# Nanobody variants against an Arm DNA-binding domain-containing protein

The target, an Arm DNA-binding domain-containing protein from Rikenellaceae (possibly one domain of it): INAVFRKDRLNNQNAAPVHLRLTQNRKLKHISTGVTLNINEWDFENQRVKGQTPELQALQLRIDTKINDRRRKIKRSEALAVNIGNKNCG

The starting nanobody: EVQLVESGGGLVQPGGSLTLSCAASGFTISNKLVAWYRQAPGKKRELVAGILGDGSTIYMDSVKGRFTISRDNAKNSVYLQMNSLRAEDTAVYYCATENPGIRLPPRRISLLWGQGTLVTVSS

Computed backbone of the complex, before any changes:
Amino acid sequence: INAVFRKDRLNNQNAAPVHLRLTQNRKLKHISTGVTLNINEWDFENQRVKGQTPELQALQLRIDTKINDRRRKIKRSEALAVNIGNKNCG
Amino acid sequence: EVQLVESGGGLVQPGGSLTLSCAASGFTISNKLVAWYRQAPGKKRELVAGILGDGSTIYMDSVKGRFTISRDNAKNSVYLQMNSLRAEDTAVYYCATENPGIRLPPRRISLLWGQGTLVTVSS
Repeated sequence: INAVFRKDRLNNQNAAPVHLRLTQNRKLKHISTGVTLNINEWDFENQRVKGQTPELQALQLRIDTKINDRRRKIKRSEALAVNIGNKNCG
Repeated sequence: EVQLVESGGGLVQPGGSLTLSCAASGFTISNKLVAWYRQAPGKKRELVAGILGDGSTIYMDSVKGRFTISRDNAKNSVYLQMNSLRAEDTAVYYCATENPGIRLPPRRISLLWGQGTLVTVSS
């Protein structure tokens, strides 16, 4: 799971949403973080917000919260799958 | 009225400790992102530590192992425990969270700030 700036969704103000990218059931999925940035506010090398101001640094922390919440949901789902067991297709 | 009030600042010798408090009123701080920033004379305000909505913590490298951020939901407060203080830790310390009373476009954030509390580390 990682955060990605959706460069393919730039608007006329050079802003685009940040999504979480993850693989679920062997398919790539994007989940909204609710954060939209200008293209010059994103660090493409490190895939994080360029923390130039307190407000930008706080946006990176908000993204981190969403990542952690999704990781917990994935870990919980995997634990349930192991405990319930697998059944043949029926 | 929504506000954050910092306290616990003071004068301390190098190697000493202080506990800063950040009390919220007019809104609940539980499950919210809260961060401590500091501003030394003539410098920009910089992030020090954060406690995320899920309770996990983030620290700048310069304070890792010396500072600990925590939250007490019953007291509607966040704390910064500062140990092994150094002269370069001298600054006004501010806590901040996302402003609960302002609705902004999704790409914008407005921080609610406290008034700041001065920490001076000097022999």

The site is mostly helical, comprising target Glu41 and a surface running from Pro54 through Leu61 and Arg62 to Arg72. It also includes target Gly34, in a loop, and the strand from Val35 to Asn38.

All structures and outcomes here are predictions, with no experiment behind them. Numbering is sequential along each chain and follows no antibody scheme. Substitutions always belong to the binder, and each step is compared with the reference, the best design up to that point.

## Step 1

Binder Leu52, in CDR2, rests against target Leu61, Asp64 and Thr65. What does p.Leu52Arg do?

Computed binding goes down, and the variant cannot be placed reliably on the target. Arginine could in principle pair with target Asp64, but its long, charged side chain may fit poorly beside Leu61.

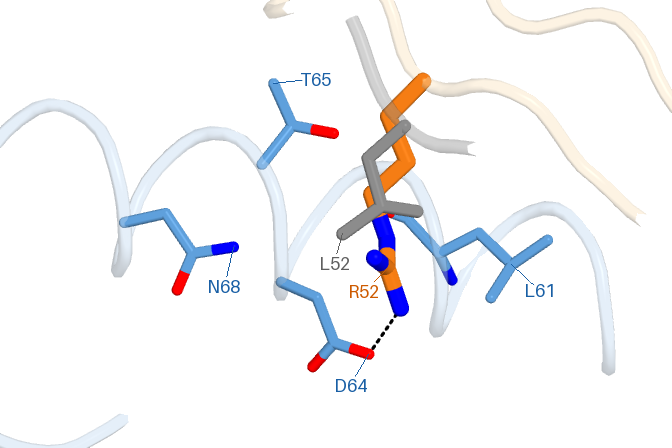
The p.Leu52Arg substitution, with the old side chain gray, the new one orange, and target Leu61, Asp64, Thr65 and Asn68 blue. These views use one predicted model apiece and draw its polar contacts as dashes; only those that persist from model to model count as bonds in the text.

## Step 2

In CDR3, binder Ile109 contacts target Glu55 and Leu59. How does its isomer fare in p.Ile109Leu?

The variant underperforms in silico, with no dependable model of the complex. Size and hydrophobicity hardly change, so the branching of the side chain probably matters.

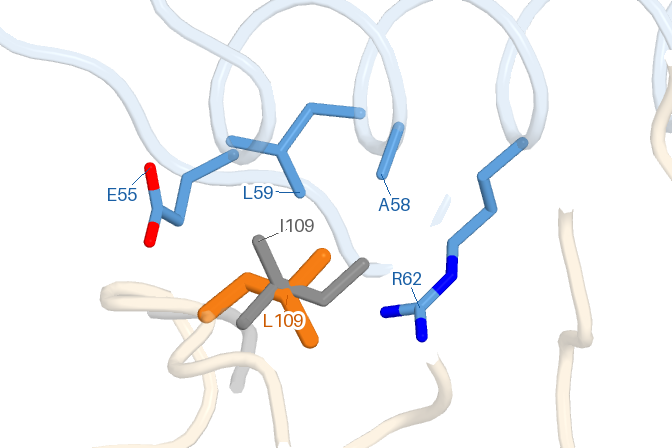
Close-up of p.Ile109Leu with target Glu55, Ala58, Leu59 and Arg62.

## Step 3

Binder Ala35 in CDR1 grazes target Leu61, while binder Asp54 in CDR2 just reaches target Thr65, Asn68 and Arg72. What follows from p.Ala35Val + p.Asp54Thr?

The pair is predicted to weaken binding, and its placement is uncertain. Both new residues branch near the backbone and might crowd their surroundings, but the faint original contacts explain little.

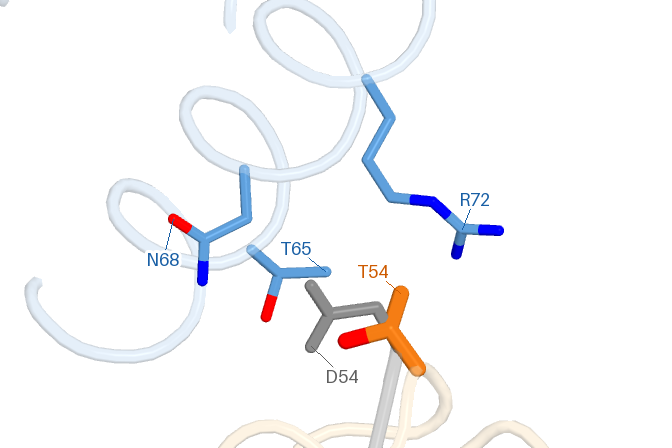
The p.Asp54Thr substitution, overlaid on the reference pose, with target Thr65, Asn68 and Arg72.

## Step 4

Binder Leu52 meets target Leu61, Asp64 and Thr65, and binder Leu111 in CDR3 lies against target Pro54 and Glu55. What is the effect of p.Leu52Ile + p.Leu111Asn?

Computed binding goes down sharply, and no convincing arrangement emerges. Polar asparagine may cover the proline ring poorly, although the altered branching at binder position 52 could also contribute.

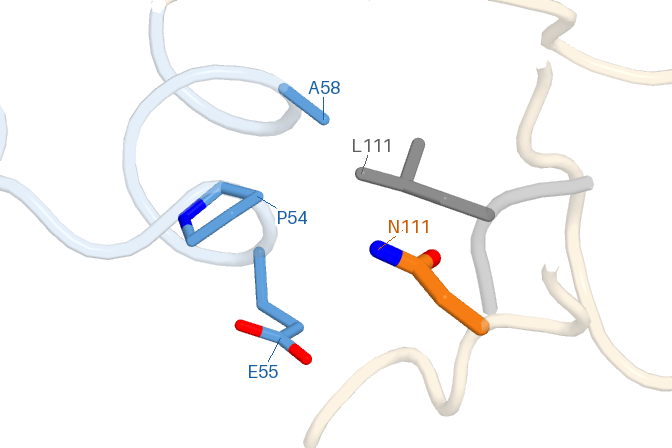
Close-up of p.Leu111Asn with target Pro54, Glu55 and Ala58.

## Step 5

Binder Glu98, in CDR3, forms a salt bridge with target Arg62. What happens with p.Glu98Trp?

This variant is expected to be a much weaker binder and has no trustworthy pose. Tryptophan cannot form the salt bridge, and its bulky ring may also be hard to accommodate against the helix.

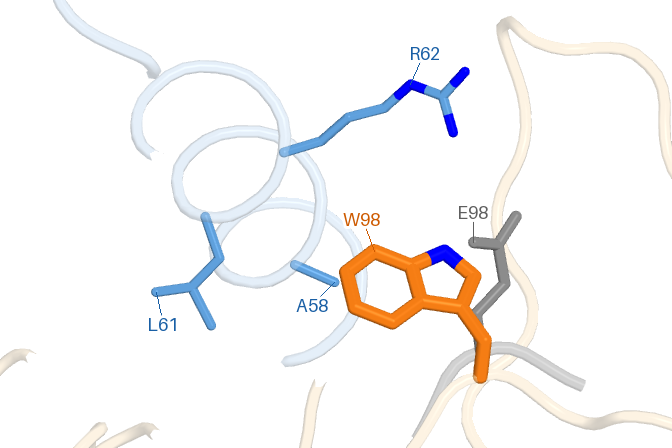
Close-up of p.Glu98Trp with target Ala58, Leu61 and Arg62.

## Step 6

How does p.Leu111Trp fare, replacing the binder leucine that covers target Pro54 and Glu55?

It is predicted to diminish binding greatly, leaving the complex poorly defined. Since tryptophan offers ample hydrophobic surface, size or shape is the likelier problem.

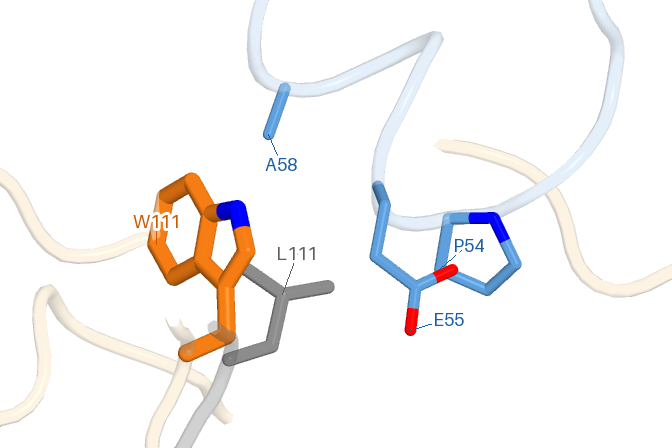
Close-up of p.Leu111Trp with target Pro54, Glu55 and Ala58.

## Step 7

The reference is still the starting design, whose CDR3 residue Arg107 leans on target Thr36. What does p.Arg107Gly do?

Computed binding goes up, and the substitution is carried forward. Binder Gly107 makes a backbone-to-backbone hydrogen bond with target Thr36, and binder Ile109 gains contact with target Ala58. Small, flexible glycine probably lets the loop approach the strand closely enough for the main chains to pair.

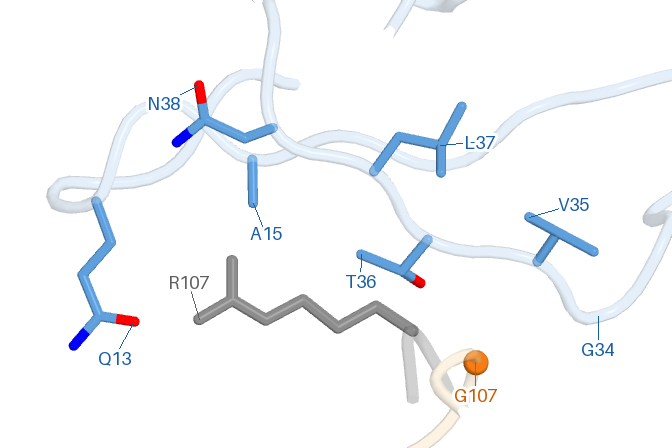
Close-up of p.Arg107Gly with target residues including Gly34, Val35, Thr36, Leu37 and Asn38.

## Step 8

Binder Leu111 still sits against target Pro54 and Glu55. What comes of p.Leu111Phe?

The variant underperforms in silico. Phe111 keeps both contacts, reaches target Ala58 and forms a backbone hydrogen bond to target Glu55. However, binder Leu33, Leu47 and Ile109 lose their packing against target Leu61, Gln57 and Ala58, respectively. The ring seems to gain local contact by shifting the rest of the interface.

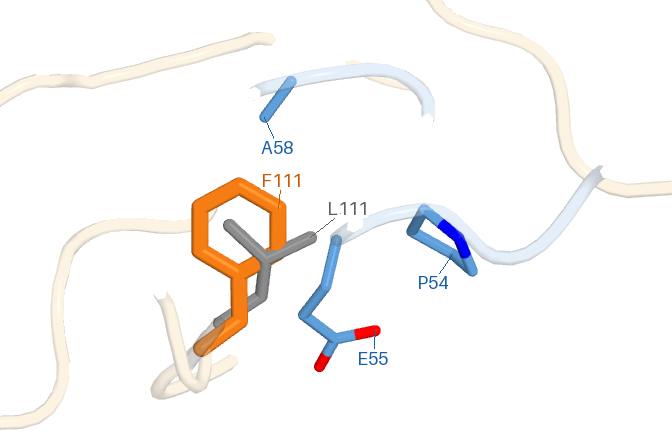
Close-up of p.Leu111Phe with target Pro54, Glu55 and Ala58.

## Step 9

In the reference, binder Leu52 touches target Thr65, and binder Glu98 pairs with target Arg62. What results from p.Leu52Gly + p.Glu98Val?

Together they are predicted to strengthen binding, and both enter the reference. Gly52 and Val98 only brush those partners, and binder Ile109 loses contact with target Glu55. Meanwhile, binder Ser56 gains a hydrogen bond to target Arg72, and binder Asp54 settles against target Asp69 despite their like charges. A repositioned CDR2 may outweigh the lost salt bridge, though neither substitution is tested alone.

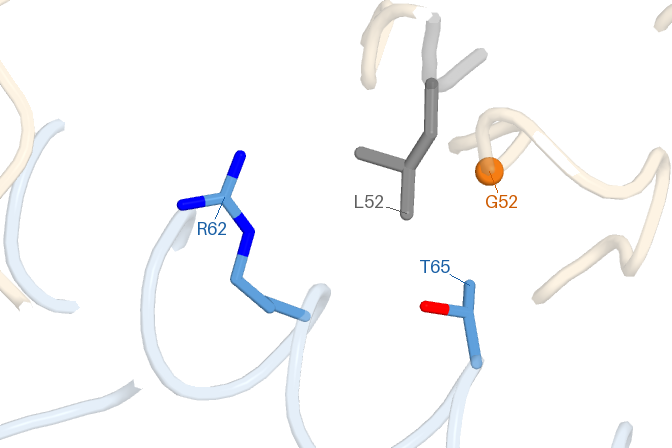
Close-up of p.Leu52Gly with target Arg62 and Thr65.

## Step 10

Binder Ile58, in CDR2, contacts target Leu61, Asp64 and Thr65, while binder Leu111 contacts target Pro54 and Glu55. How does p.Ile58Val + p.Leu111His compare?

It underperforms by a wide margin in silico and yields no reliable complex. Shortening one hydrophobic side chain and exchanging another for a polar ring may loosen two patches at once.

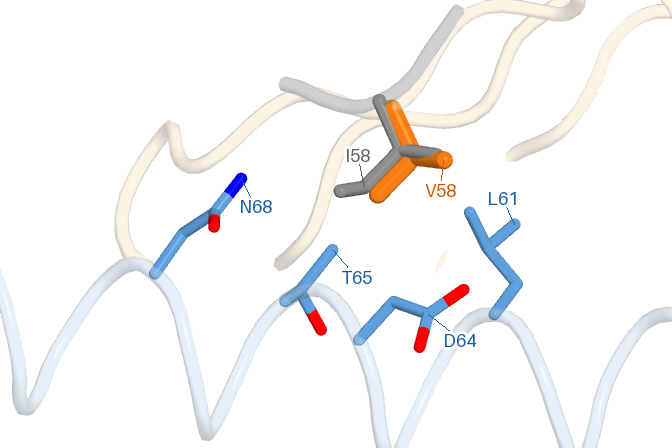
The p.Ile58Val substitution, overlaid on the reference pose, with target Leu61, Asp64, Thr65 and Asn68.

## Step 11

Binder Ala35 makes only glancing contact with target Leu61. What does p.Ala35Leu bring?

The substitution is predicted to diminish binding. Leu35 packs against target Ala58 and Leu61, and binder Leu47 also gains contact with that leucine. These additions do not explain the decline, though strain from the larger side chain is possible.

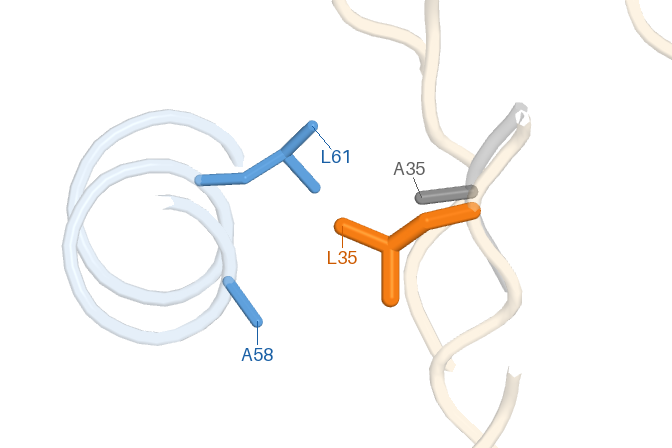
Close-up of p.Ala35Leu with target Ala58 and Leu61.

## Step 12

Binder Ser56 touches target Thr65 and hydrogen-bonds to Arg72, while binder Val98 scarcely reaches target Arg62. What is the effect of p.Ser56Glu + p.Val98Glu?

The variant outperforms the reference in silico and replaces it. Glu56 forms a salt bridge with target Arg72 and lies along Thr65, Asn68 and the like-charged Asp69. The restored Glu98 pairs again with target Arg62. Binder Pro106 adds a backbone hydrogen bond to target Thr36, and binder Ile109 trades contact with target Arg62 for Glu55. The salt bridges plausibly drive the gain, but their contributions cannot be separated.

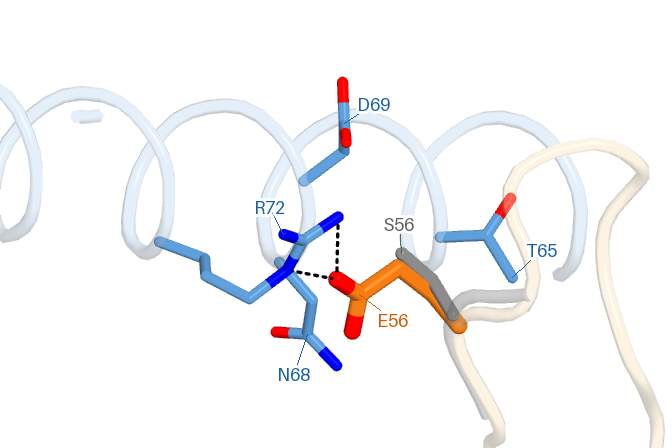
Close-up of p.Ser56Glu with target Thr65, Asn68, Asp69 and Arg72.

## Step 13

In CDR2, binder Gly50 skims target Leu61, and binder Ile58 rests on target Leu61 and Asp64. What happens with p.Gly50Glu + p.Ile58Leu?

Computed binding goes down steeply, and the binder's position becomes uncertain. Glutamate may force a charge against hydrophobic target Leu61, while leucine may fit differently from isoleucine. Either could be responsible.

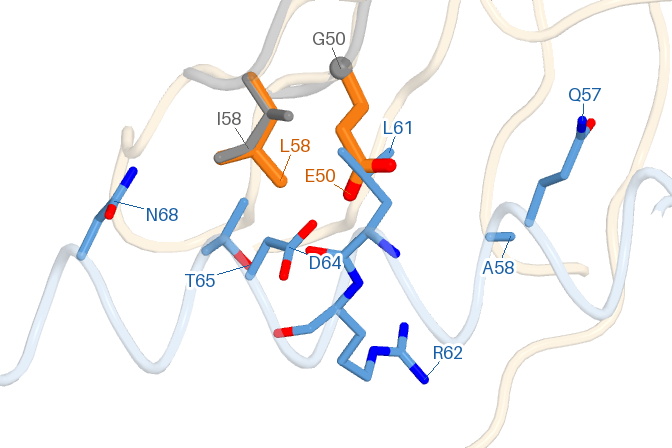
The p.Gly50Glu + p.Ile58Leu variant, overlaid on the reference pose, with target residues including Gln57, Leu61, Asp64 and Thr65.

## Step 14

Binder Gly52 lightly touches target Thr65, and the backbone of binder Pro106 in CDR3 hydrogen-bonds to target Thr36. How does p.Gly52His + p.Pro106Gly fare?

The result is expected to be a far weaker binder. His52 packs against and hydrogen-bonds to target Thr65, and Gly106 bonds to the backbone of target Thr36. Contacts also appear at target Gln57 and Arg62, while binder Asp54 and Glu56 leave target Asp69. The contacts give no clear explanation; histidine may displace CDR2, or losing proline may make CDR3 too flexible.

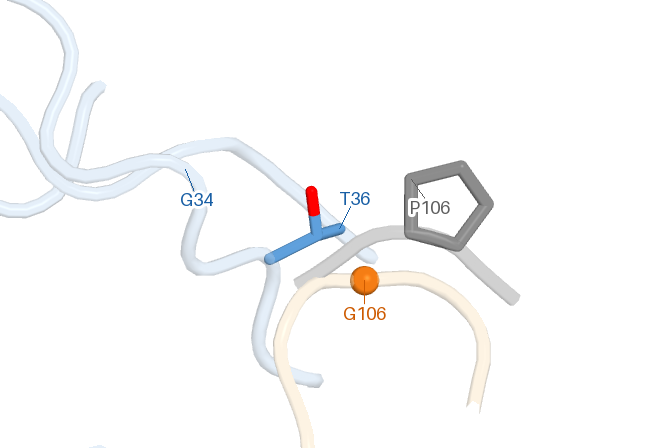
Close-up of p.Pro106Gly with target Gly34 and Thr36.

## Step 15

Binder Asp54 lies against like-charged target Asp69, and binder Gly107 pairs with target Thr36 through their backbones. What follows from p.Asp54Arg + p.Gly107Asn?

The combination is predicted to weaken binding greatly. Arg54 forms a salt bridge with target Asp69 but approaches positive target Lys73. Asn107 rests on target Leu37, and binder positions 106, 107 and 108 lose their hydrogen bonds to target Thr36, although Pro106 now packs against it. Disrupted strand pairing, perhaps with the new repulsion, probably outweighs the salt bridge.

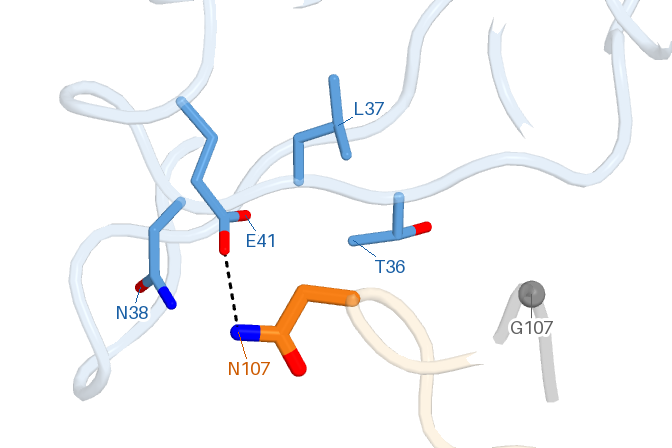
The p.Gly107Asn substitution, with the old binder overlaid on the new pose, beside target Thr36, Leu37, Asn38 and Glu41.

## Step 16

What does p.Ile58Ala do, where the binder's isoleucine meets target Leu61 and Asp64?

Computed binding goes down. Binder Ala58 only grazes target Leu61, Asp64, Thr65 and Asn68. Binder Thr57 gains a backbone hydrogen bond to target Asn68, but binder Asp54 and Glu56 lose packing against target Asp69 and Asn68, respectively. Alanine is probably too short to cover this part of the helix.

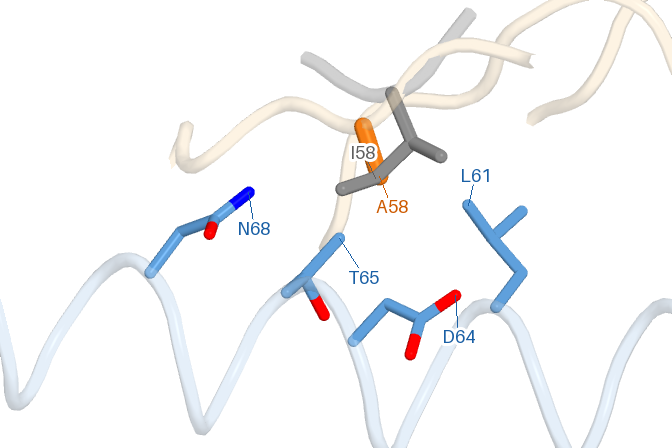
Close-up of p.Ile58Ala with target Leu61, Asp64, Thr65 and Asn68.

## Step 17

Binder Gly50 has marginal contact with target Leu61, and binder Asp54 adjoins negative target Asp69. What comes of p.Gly50Ser + p.Asp54Gly?

This pair underperforms in silico. Ser50 packs against target Leu61, but Gly54 makes no lasting contact, and binder Glu56 loses its packing against target Asp69. Any relief of repulsion may be offset by a looser CDR2 or by crowding at binder position 50.

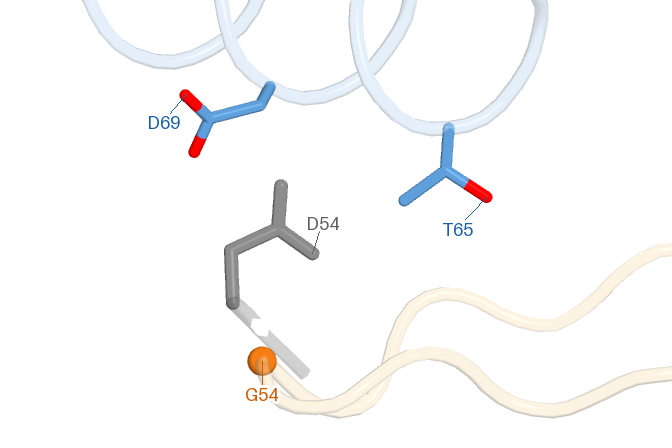
Close-up of p.Asp54Gly with target Thr65 and Asp69.

## What the target wants from a binder

The best design of the series comes from step 12. It carries p.Leu52Gly + p.Ser56Glu + p.Arg107Gly and is expected to be a much stronger binder than the start, with a confidently modelled interface.

Its sequence: EVQLVESGGGLVQPGGSLTLSCAASGFTISNKLVAWYRQAPGKKRELVAGIGGDGETIYMDSVKGRFTISRDNAKNSVYLQMNSLRAEDTAVYYCATENPGIRLPPGRISLLWGQGTLVTVSS

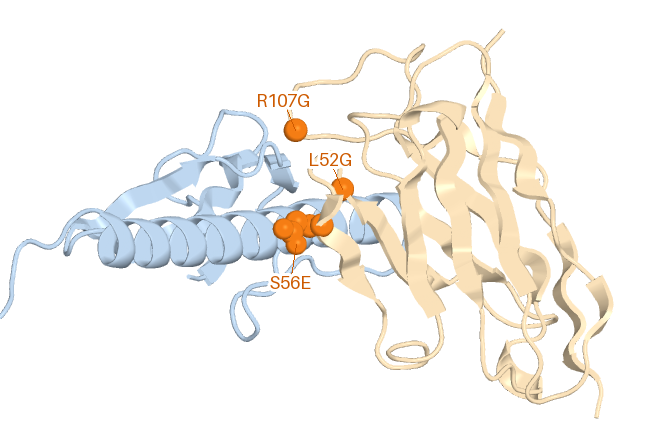
The final complex, with the target pale blue, the binder pale orange and side chains that differ from the start as orange spheres.

Along the helical surface, the predictions favor closely fitting aliphatic side chains. Binder Leu33, Leu47 and Ile58 gather around target Leu61, and binder Ile109 meets target Glu55, Ala58 and Leu59. Binder Leu111 covers target Pro54 together with the framework aromatics Trp113 and Tyr37, the latter also hydrogen-bonding to the proline's backbone.

For polar contacts, they favor glutamates at binder positions 56 and 98, opposite target Arg72 and Arg62. At the strand, they favor binder Gly107, flanked by Pro106 and Arg108. Each hydrogen-bonds to target Thr36, and Arg108 also pairs with target Glu41. Binder Gly50, Gly52 and Asp54 are favored too, though that evidence comes from paired substitutions.

The predictions argue against aromatic residues at binder position 111, tryptophan at 98, arginine at 52, leucine at 35 or 109, and alanine at 58. An added contact is worth judging by its effect on the whole interface, especially the packing around target Leu61 and the backbone pairing at target Thr36.